# An antibody Fv against a DUF4258 domain

The binder covers a helix and the neighbouring strands of a DUF4258 domain-containing protein from the TACK group, a surface that mixes charged and nonpolar side chains. All structures and verdicts on binding here are computed, and none has been checked by experiment.

Target: MIIFTIHALERIKSRRISKDDVISCIENPDRTLKLNGMLRTVKREDNKVLVVICRKSNSDVIVITAYRSTKKRKYL

Starting design: VH: EVQLQQSGPELVKPGASVKMSCKASGYTFKVYAIHWNKQSHGKSLEWIGYIYPRNGKTGYNHKFKGKATLTVDKSSSTAYMDVRTLTSEDSAVYYCGRTGFLSPSYWGQGTTLTVSS VL: DVLMTQTPLSLPVSLGDQASISCRSSQTLLKGDGIIFVEWYLQKPGQSPKLLIYKFGFQESGVPDRFSGSGSGTDFTLKISRVEAEDLGVYYCFQRTQSPRTFGGGTKLEIK

Numbering runs sequentially along each chain, without an antibody numbering scheme. Binder residues are marked heavy or light, and unmarked residues are the target's.

The target helix presents D20, D21, I23, S24, I26 and E27, followed by N28 in a loop. The strands contribute T32, L39, K43, K56 and V61. At the start, heavy CDR-H1 and CDR-H2 lie along the helix, CDR-H3 hydrogen-bonds to E27, and the light chain reaches T32 and K56.

## Heavy V31I/Y52D/F101L/L102F

Checked in silico, heavy V31I/Y52D/F101L/L102F looks like an upgrade and becomes the running best. In CDR-H2, heavy D52 trades the tyrosine's contacts with S24 and N28 for a salt bridge to K43. Heavy I31 rests against D20 and I23, as the valine did.

In CDR-H3, the aromatic ring moves along by one position. Heavy L101 keeps the backbone hydrogen bonds to E27 but no longer reaches T32 or L39, while heavy F102 takes over the nonpolar patch of I26, L39 and V61. The new charge pair and the larger side chain on that patch are both plausible gains, though neither is isolated.

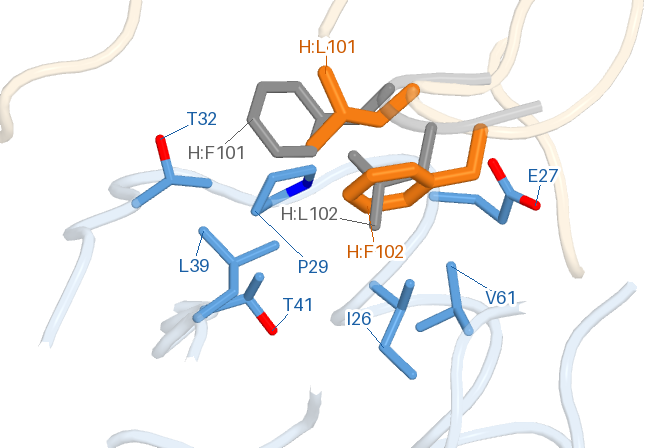
Heavy F101L/L102F near I26, E27, L39 and V61, with old side chains gray, new ones orange and target residues blue. Dashes in these pictures mark polar contacts in a single prediction; the text goes by what most predictions agree on, which may be fewer bonds.

## Heavy T28E/Y32R/K57H/G100S

If heavy T28E/Y32R/K57H/G100S is tested, it is expected to finish far behind the running best. The model finds no reliable placement, so only the old contacts offer clues. Heavy Y32 lies against E27, and heavy G100 grazes it, perhaps leaving little room for a serine. Heavy T28 is near D20, where a glutamate could be repelled. Even removing heavy K57 from beside the like-charged R44 does not rescue the set.

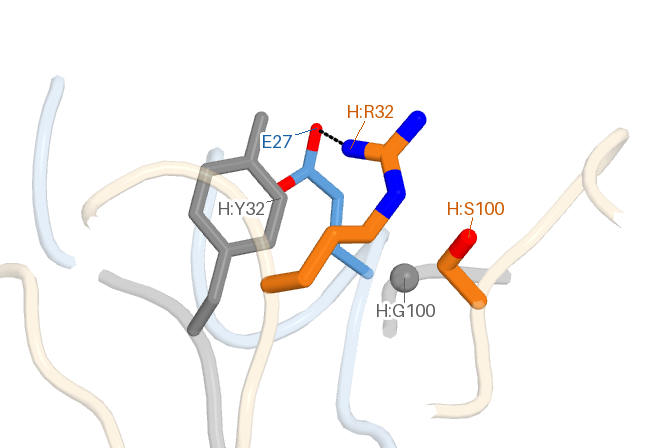
Heavy Y32R/G100S beside E27.

## Heavy L101R/F102M with light F58I

The predicted consequence of heavy L101R/F102M with light F58I is weakened binding. Heavy R101 preserves the backbone bonds to E27 and reaches T32, but heavy M102 retains only V61 from the nonpolar patch. Light I58, in CDR-L2, loses the ring's faint contact around K56. A flexible methionine probably covers the patch less well than a broad ring.

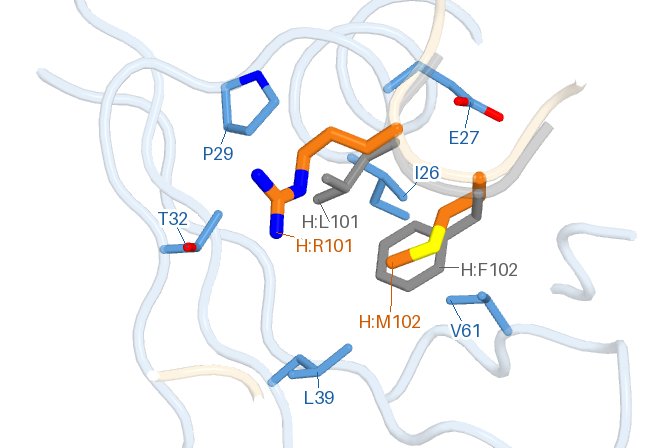
Heavy L101R/F102M among I26, E27, T32, L39 and V61.

## Heavy A33N

In the computed comparison, heavy A33N looks like an improvement, and it is carried forward. The CDR-H1 alanine only brushes N28, whereas the asparagine settles against it and forms a hydrogen bond involving the backbone. Heavy T99 also gains a backbone hydrogen bond with N28. This edit stands alone, so the credit is its own, and the likely reason is that it engages polar groups the alanine leaves unused.

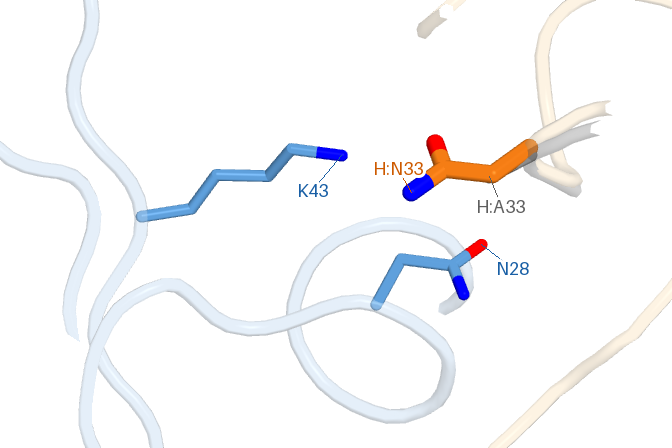
Heavy A33N with N28 and K43.

## Heavy I31H/Y32K/D52K/F102Y

On testing, heavy I31H/Y32K/D52K/F102Y would be predicted to trail the running best by a wide margin. No trustworthy bound arrangement emerges. Heavy D52K replaces the partner of K43 with a like charge, and heavy F102Y brings a hydroxyl to a nonpolar patch. The other edits replace the side chains lying against I23 and E27. Any of these could contribute.

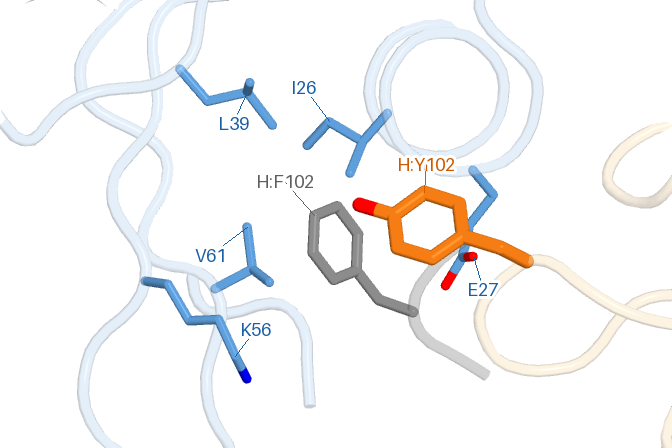
Heavy F102Y near I26, L39 and V61, with the variant laid onto the earlier design's pose.

## Heavy L101G with light D33E

The modelled effect of heavy L101G with light D33E is much weaker binding. Glycine keeps the backbone hydrogen bonds to E27 but loses the leucine's packing against E27 and P29. In CDR-L1, light E33 touches L33 where the aspartate touched K34, and heavy R54 loses a salt bridge to E45. The backbone bonds evidently do not suffice, and glycine may also loosen CDR-H3.

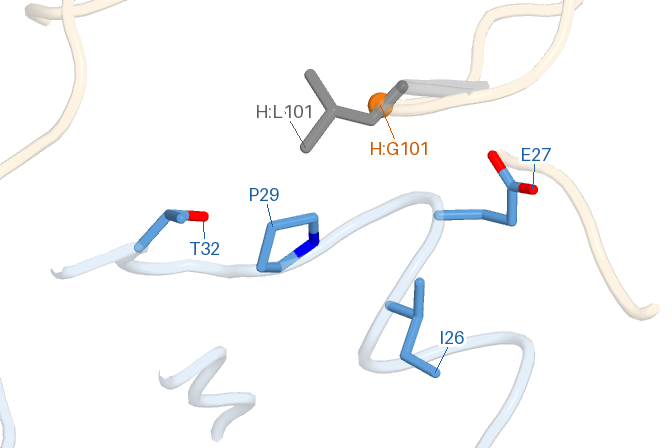
Heavy L101G beside E27 and P29.

## Heavy N33T/D52E/R54Q

Assessed by computation, heavy N33T/D52E/R54Q looks like a downgrade. Heavy T33 makes only glancing contact with N28, and the hydrogen bonds to N28 from heavy positions 33 and 99 both disappear. Heavy E52 still pairs with K43. In CDR-H2, neutral heavy Q54 offers D21 a hydrogen bond in place of the arginine's salt bridges to D21 and E45. The losses at N28 and at these acids are the likeliest costs.

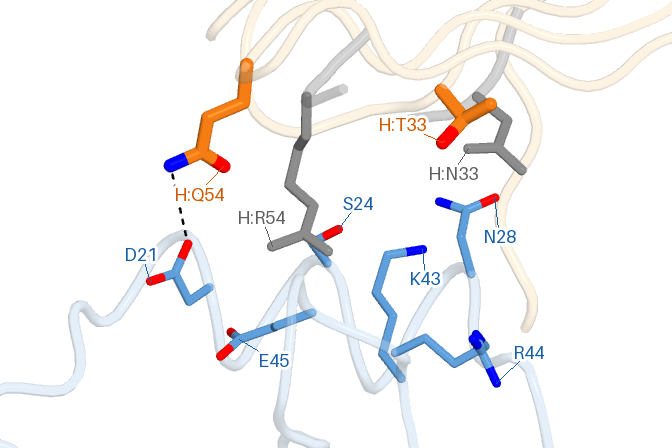
Heavy R54Q/N33T near D21, N28, K43 and E45.

## Heavy I31L/R54D

Put to the test, heavy I31L/R54D is expected to fall behind the running best. Heavy L31 maintains contact with D20 and I23 and adds a backbone hydrogen bond with N28, although heavy T99 loses its own. Heavy D54 gives up the arginine's salt bridges and sets a negative charge next to D21. Together with the glutamine variant, this suggests that the position needs a positive charge.

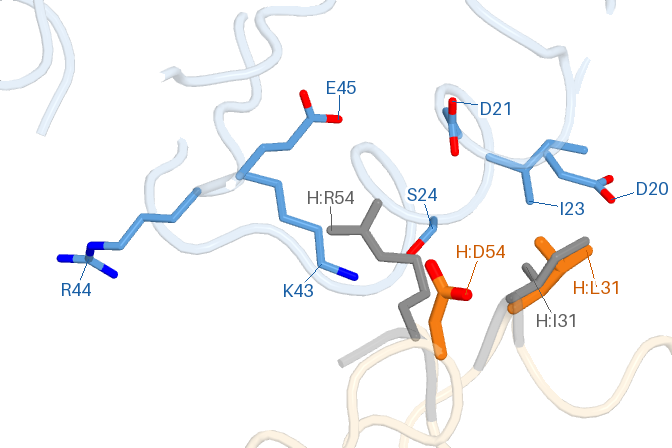
Heavy I31L/R54D near D20, D21, I23 and E45.

## Heavy I31L/L101R/F102L with light D33F

The predicted result of heavy I31L/L101R/F102L with light D33F is sharply weakened binding. The complex cannot be modelled with confidence. The edits remove the ring from the I26, L39 and V61 patch, put a charge in place of the leucine beside P29, and replace an acid next to K34 with a bulky ring. Leucine at heavy 102 gives a confident enough set of contacts in the starting design, so it is unlikely to explain this alone.

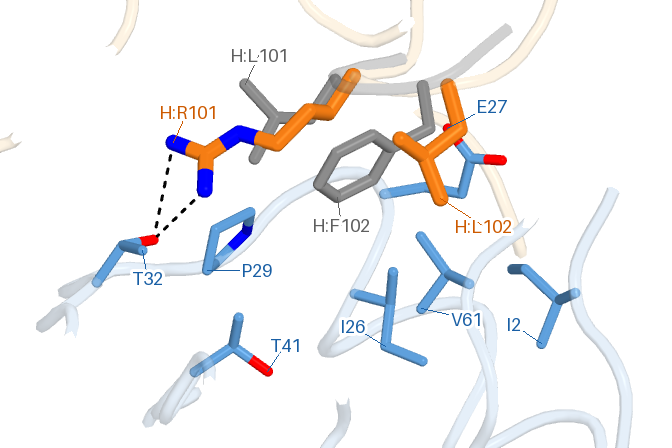
Heavy L101R/F102L near I26, E27, P29 and V61.

## Heavy Y32Q/S103G

Examined in silico, heavy Y32Q/S103G looks like a large step down. Heavy Q32 still touches E27, but without an aromatic face. In CDR-H3, heavy G103 bonds to E27 through its backbone, lacking the hydroxyl with which serine does so. Both edits plausibly weaken the hold on the same glutamate, and new contacts from heavy F102 to K56 and from light I35 to T32 and K34 do not compensate.

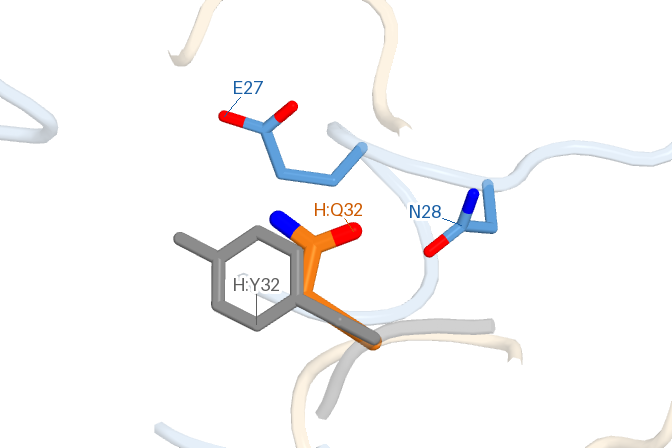
Heavy Y32Q beside E27 and N28.

## Heavy R54K/K57R

If heavy R54K/K57R is tested, it is predicted to come out ahead, so it becomes the running best. Heavy K54 keeps the salt bridge to D21 and loses the one to E45. It escapes the like charge of K43 but approaches R68. Heavy R57, also in CDR-H2, gives up the lysine's salt bridge to D30 and sits near R44.

These charge contacts do not explain the gain. Added packing elsewhere, of heavy I31 against S24 and heavy F102 against K56, may reflect slightly better seating.

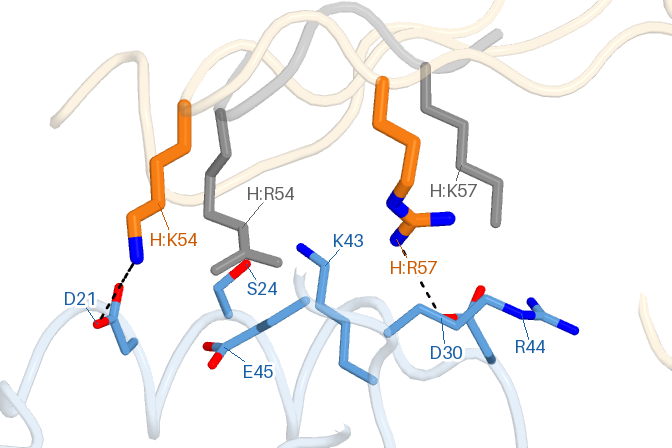
Heavy R54K/K57R among D21, D30, K43, R44 and E45.

## Heavy K30G/Y32R with light G32W

The computed consequence of heavy K30G/Y32R with light G32W is weaker binding. Heavy G30 forfeits the salt bridge to D20, while heavy R32 gains one to E27. Light W32, replacing a CDR-L1 glycine that hardly reaches L33, spreads across K34, M38, L39, R55 and K56 and hydrogen-bonds to the G37 backbone.

The binder shifts, however, and heavy I31 loses S24 while heavy F102 loses K56. The large new contact may come at the expense of the existing fit.

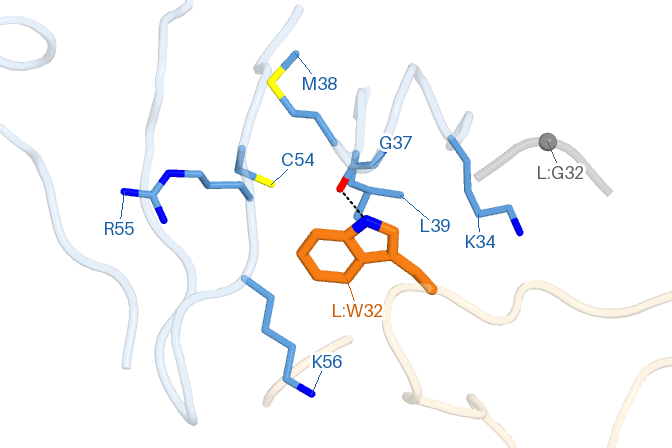
Light G32W near K34, G37, M38, L39, R55 and K56, with the old binder laid onto the new pose.

## Heavy Y32F/P53S/T99N

Checked computationally, heavy Y32F/P53S/T99N looks like an upgrade, and the edits are kept. Heavy F32 lies against E27 as the tyrosine does, suggesting that the hydroxyl is dispensable. Heavy N99 preserves the backbone hydrogen bond with N28, and neither proline nor serine at heavy 53 steadily touches the target. With these contacts unchanged, the reason for the gain is unclear.

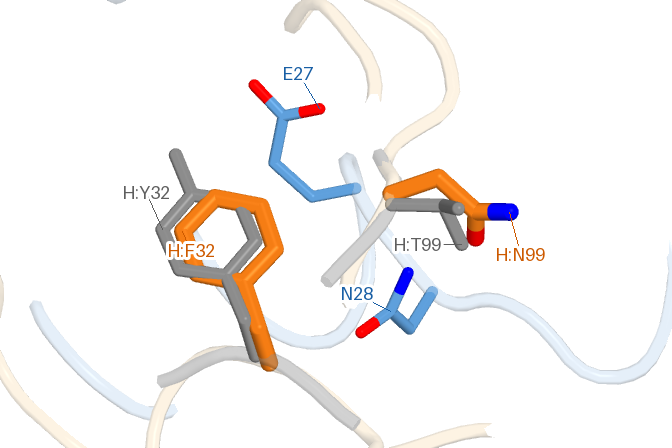
Heavy Y32F/T99N beside E27 and N28.

## Heavy F32S/Y50H/D52E/F102L

In a test, heavy F32S/Y50H/D52E/F102L would be expected to land far behind the running best. Its position on the target is unresolved. The variant removes both the ring against E27 and the ring covering I26, L39, K56 and V61, a plausible cause. Heavy Y50 only skims D30, and glutamate at heavy 52 has previously kept the K43 salt bridge, so those edits are less obvious suspects.

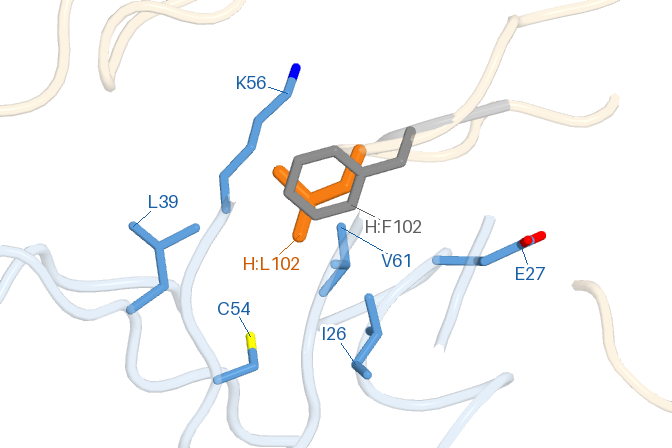
Heavy F102L near I26, L39, K56 and V61.

## Heavy I31E/F32H with light G34L/F56W

The predicted outcome of heavy I31E/F32H with light G34L/F56W is greatly weakened binding. Heavy E31 stays against D20 and I23 but loses S24, and it brings an acid to an already acidic helix. Heavy H32 still touches E27, yet heavy N33 and heavy N99 lose their hydrogen bonds with N28. Light L34 and light W56 add only marginal contacts with T32 and K56. Disruption around the helix and N28 is the probable cost.

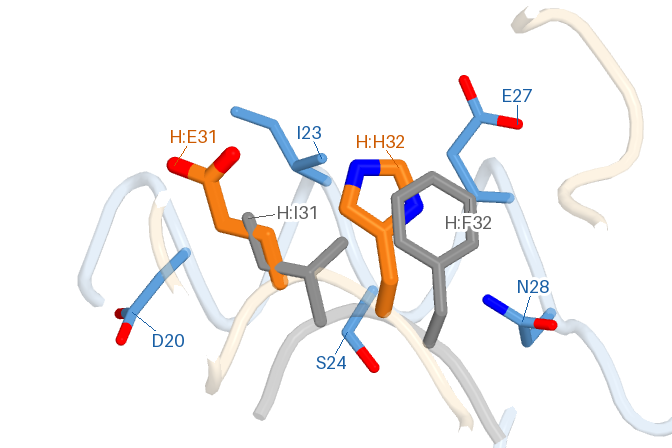
Heavy I31E/F32H along D20, I23, S24, E27 and N28.

## What this target wants from a binder

The best design overall carries heavy V31I/Y32F/A33N/Y52D/P53S/R54K/K57R/T99N/F101L/L102F, with the light chain unchanged. It is predicted to bind far better than the start, through a confidently modelled interface.

Final design: VH: EVQLQQSGPELVKPGASVKMSCKASGYTFKIFNIHWNKQSHGKSLEWIGYIDSKNGRTGYNHKFKGKATLTVDKSSSTAYMDVRTLTSEDSAVYYCGRNGLFSPSYWGQGTTLTVSS VL: DVLMTQTPLSLPVSLGDQASISCRSSQTLLKGDGIIFVEWYLQKPGQSPKLLIYKFGFQESGVPDRFSGSGSGTDFTLKISRVEAEDLGVYYCFQRTQSPRTFGGGTKLEIK

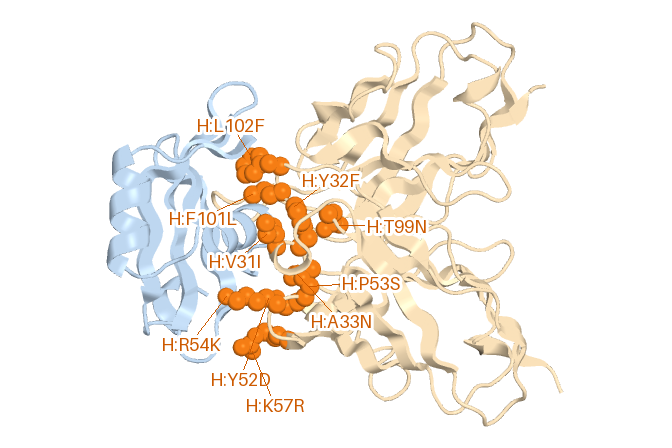
The final complex, with the target pale blue, the binder pale orange and side chains that differ from the start as orange spheres.

The predictions favor an interface built around E27 and N28. The backbone of heavy 101 to 103 and the hydroxyl of heavy S103 hold E27, with a phenyl ring at heavy 32 against it. Leucine suits heavy 101, and phenylalanine at heavy 102 covers I26, L39 and V61. Asparagine at heavy 33 engages N28, and it is the only edit whose benefit is shown in isolation.

Around this centre, the favored designs place isoleucine at heavy 31 against I23 and match the target's charges: heavy K30 with D20, a positive heavy 54 with D21, and heavy D52 with K43.

The predictions argue against acids facing D20 or D21, a positive charge at heavy 52, glycine at heavy 101 or 103, and replacing the rings at heavy 32 and 102 with polar or smaller side chains, although all of these appear only alongside other edits. Bulky additions that shift the binder also merit caution, however much new surface they touch.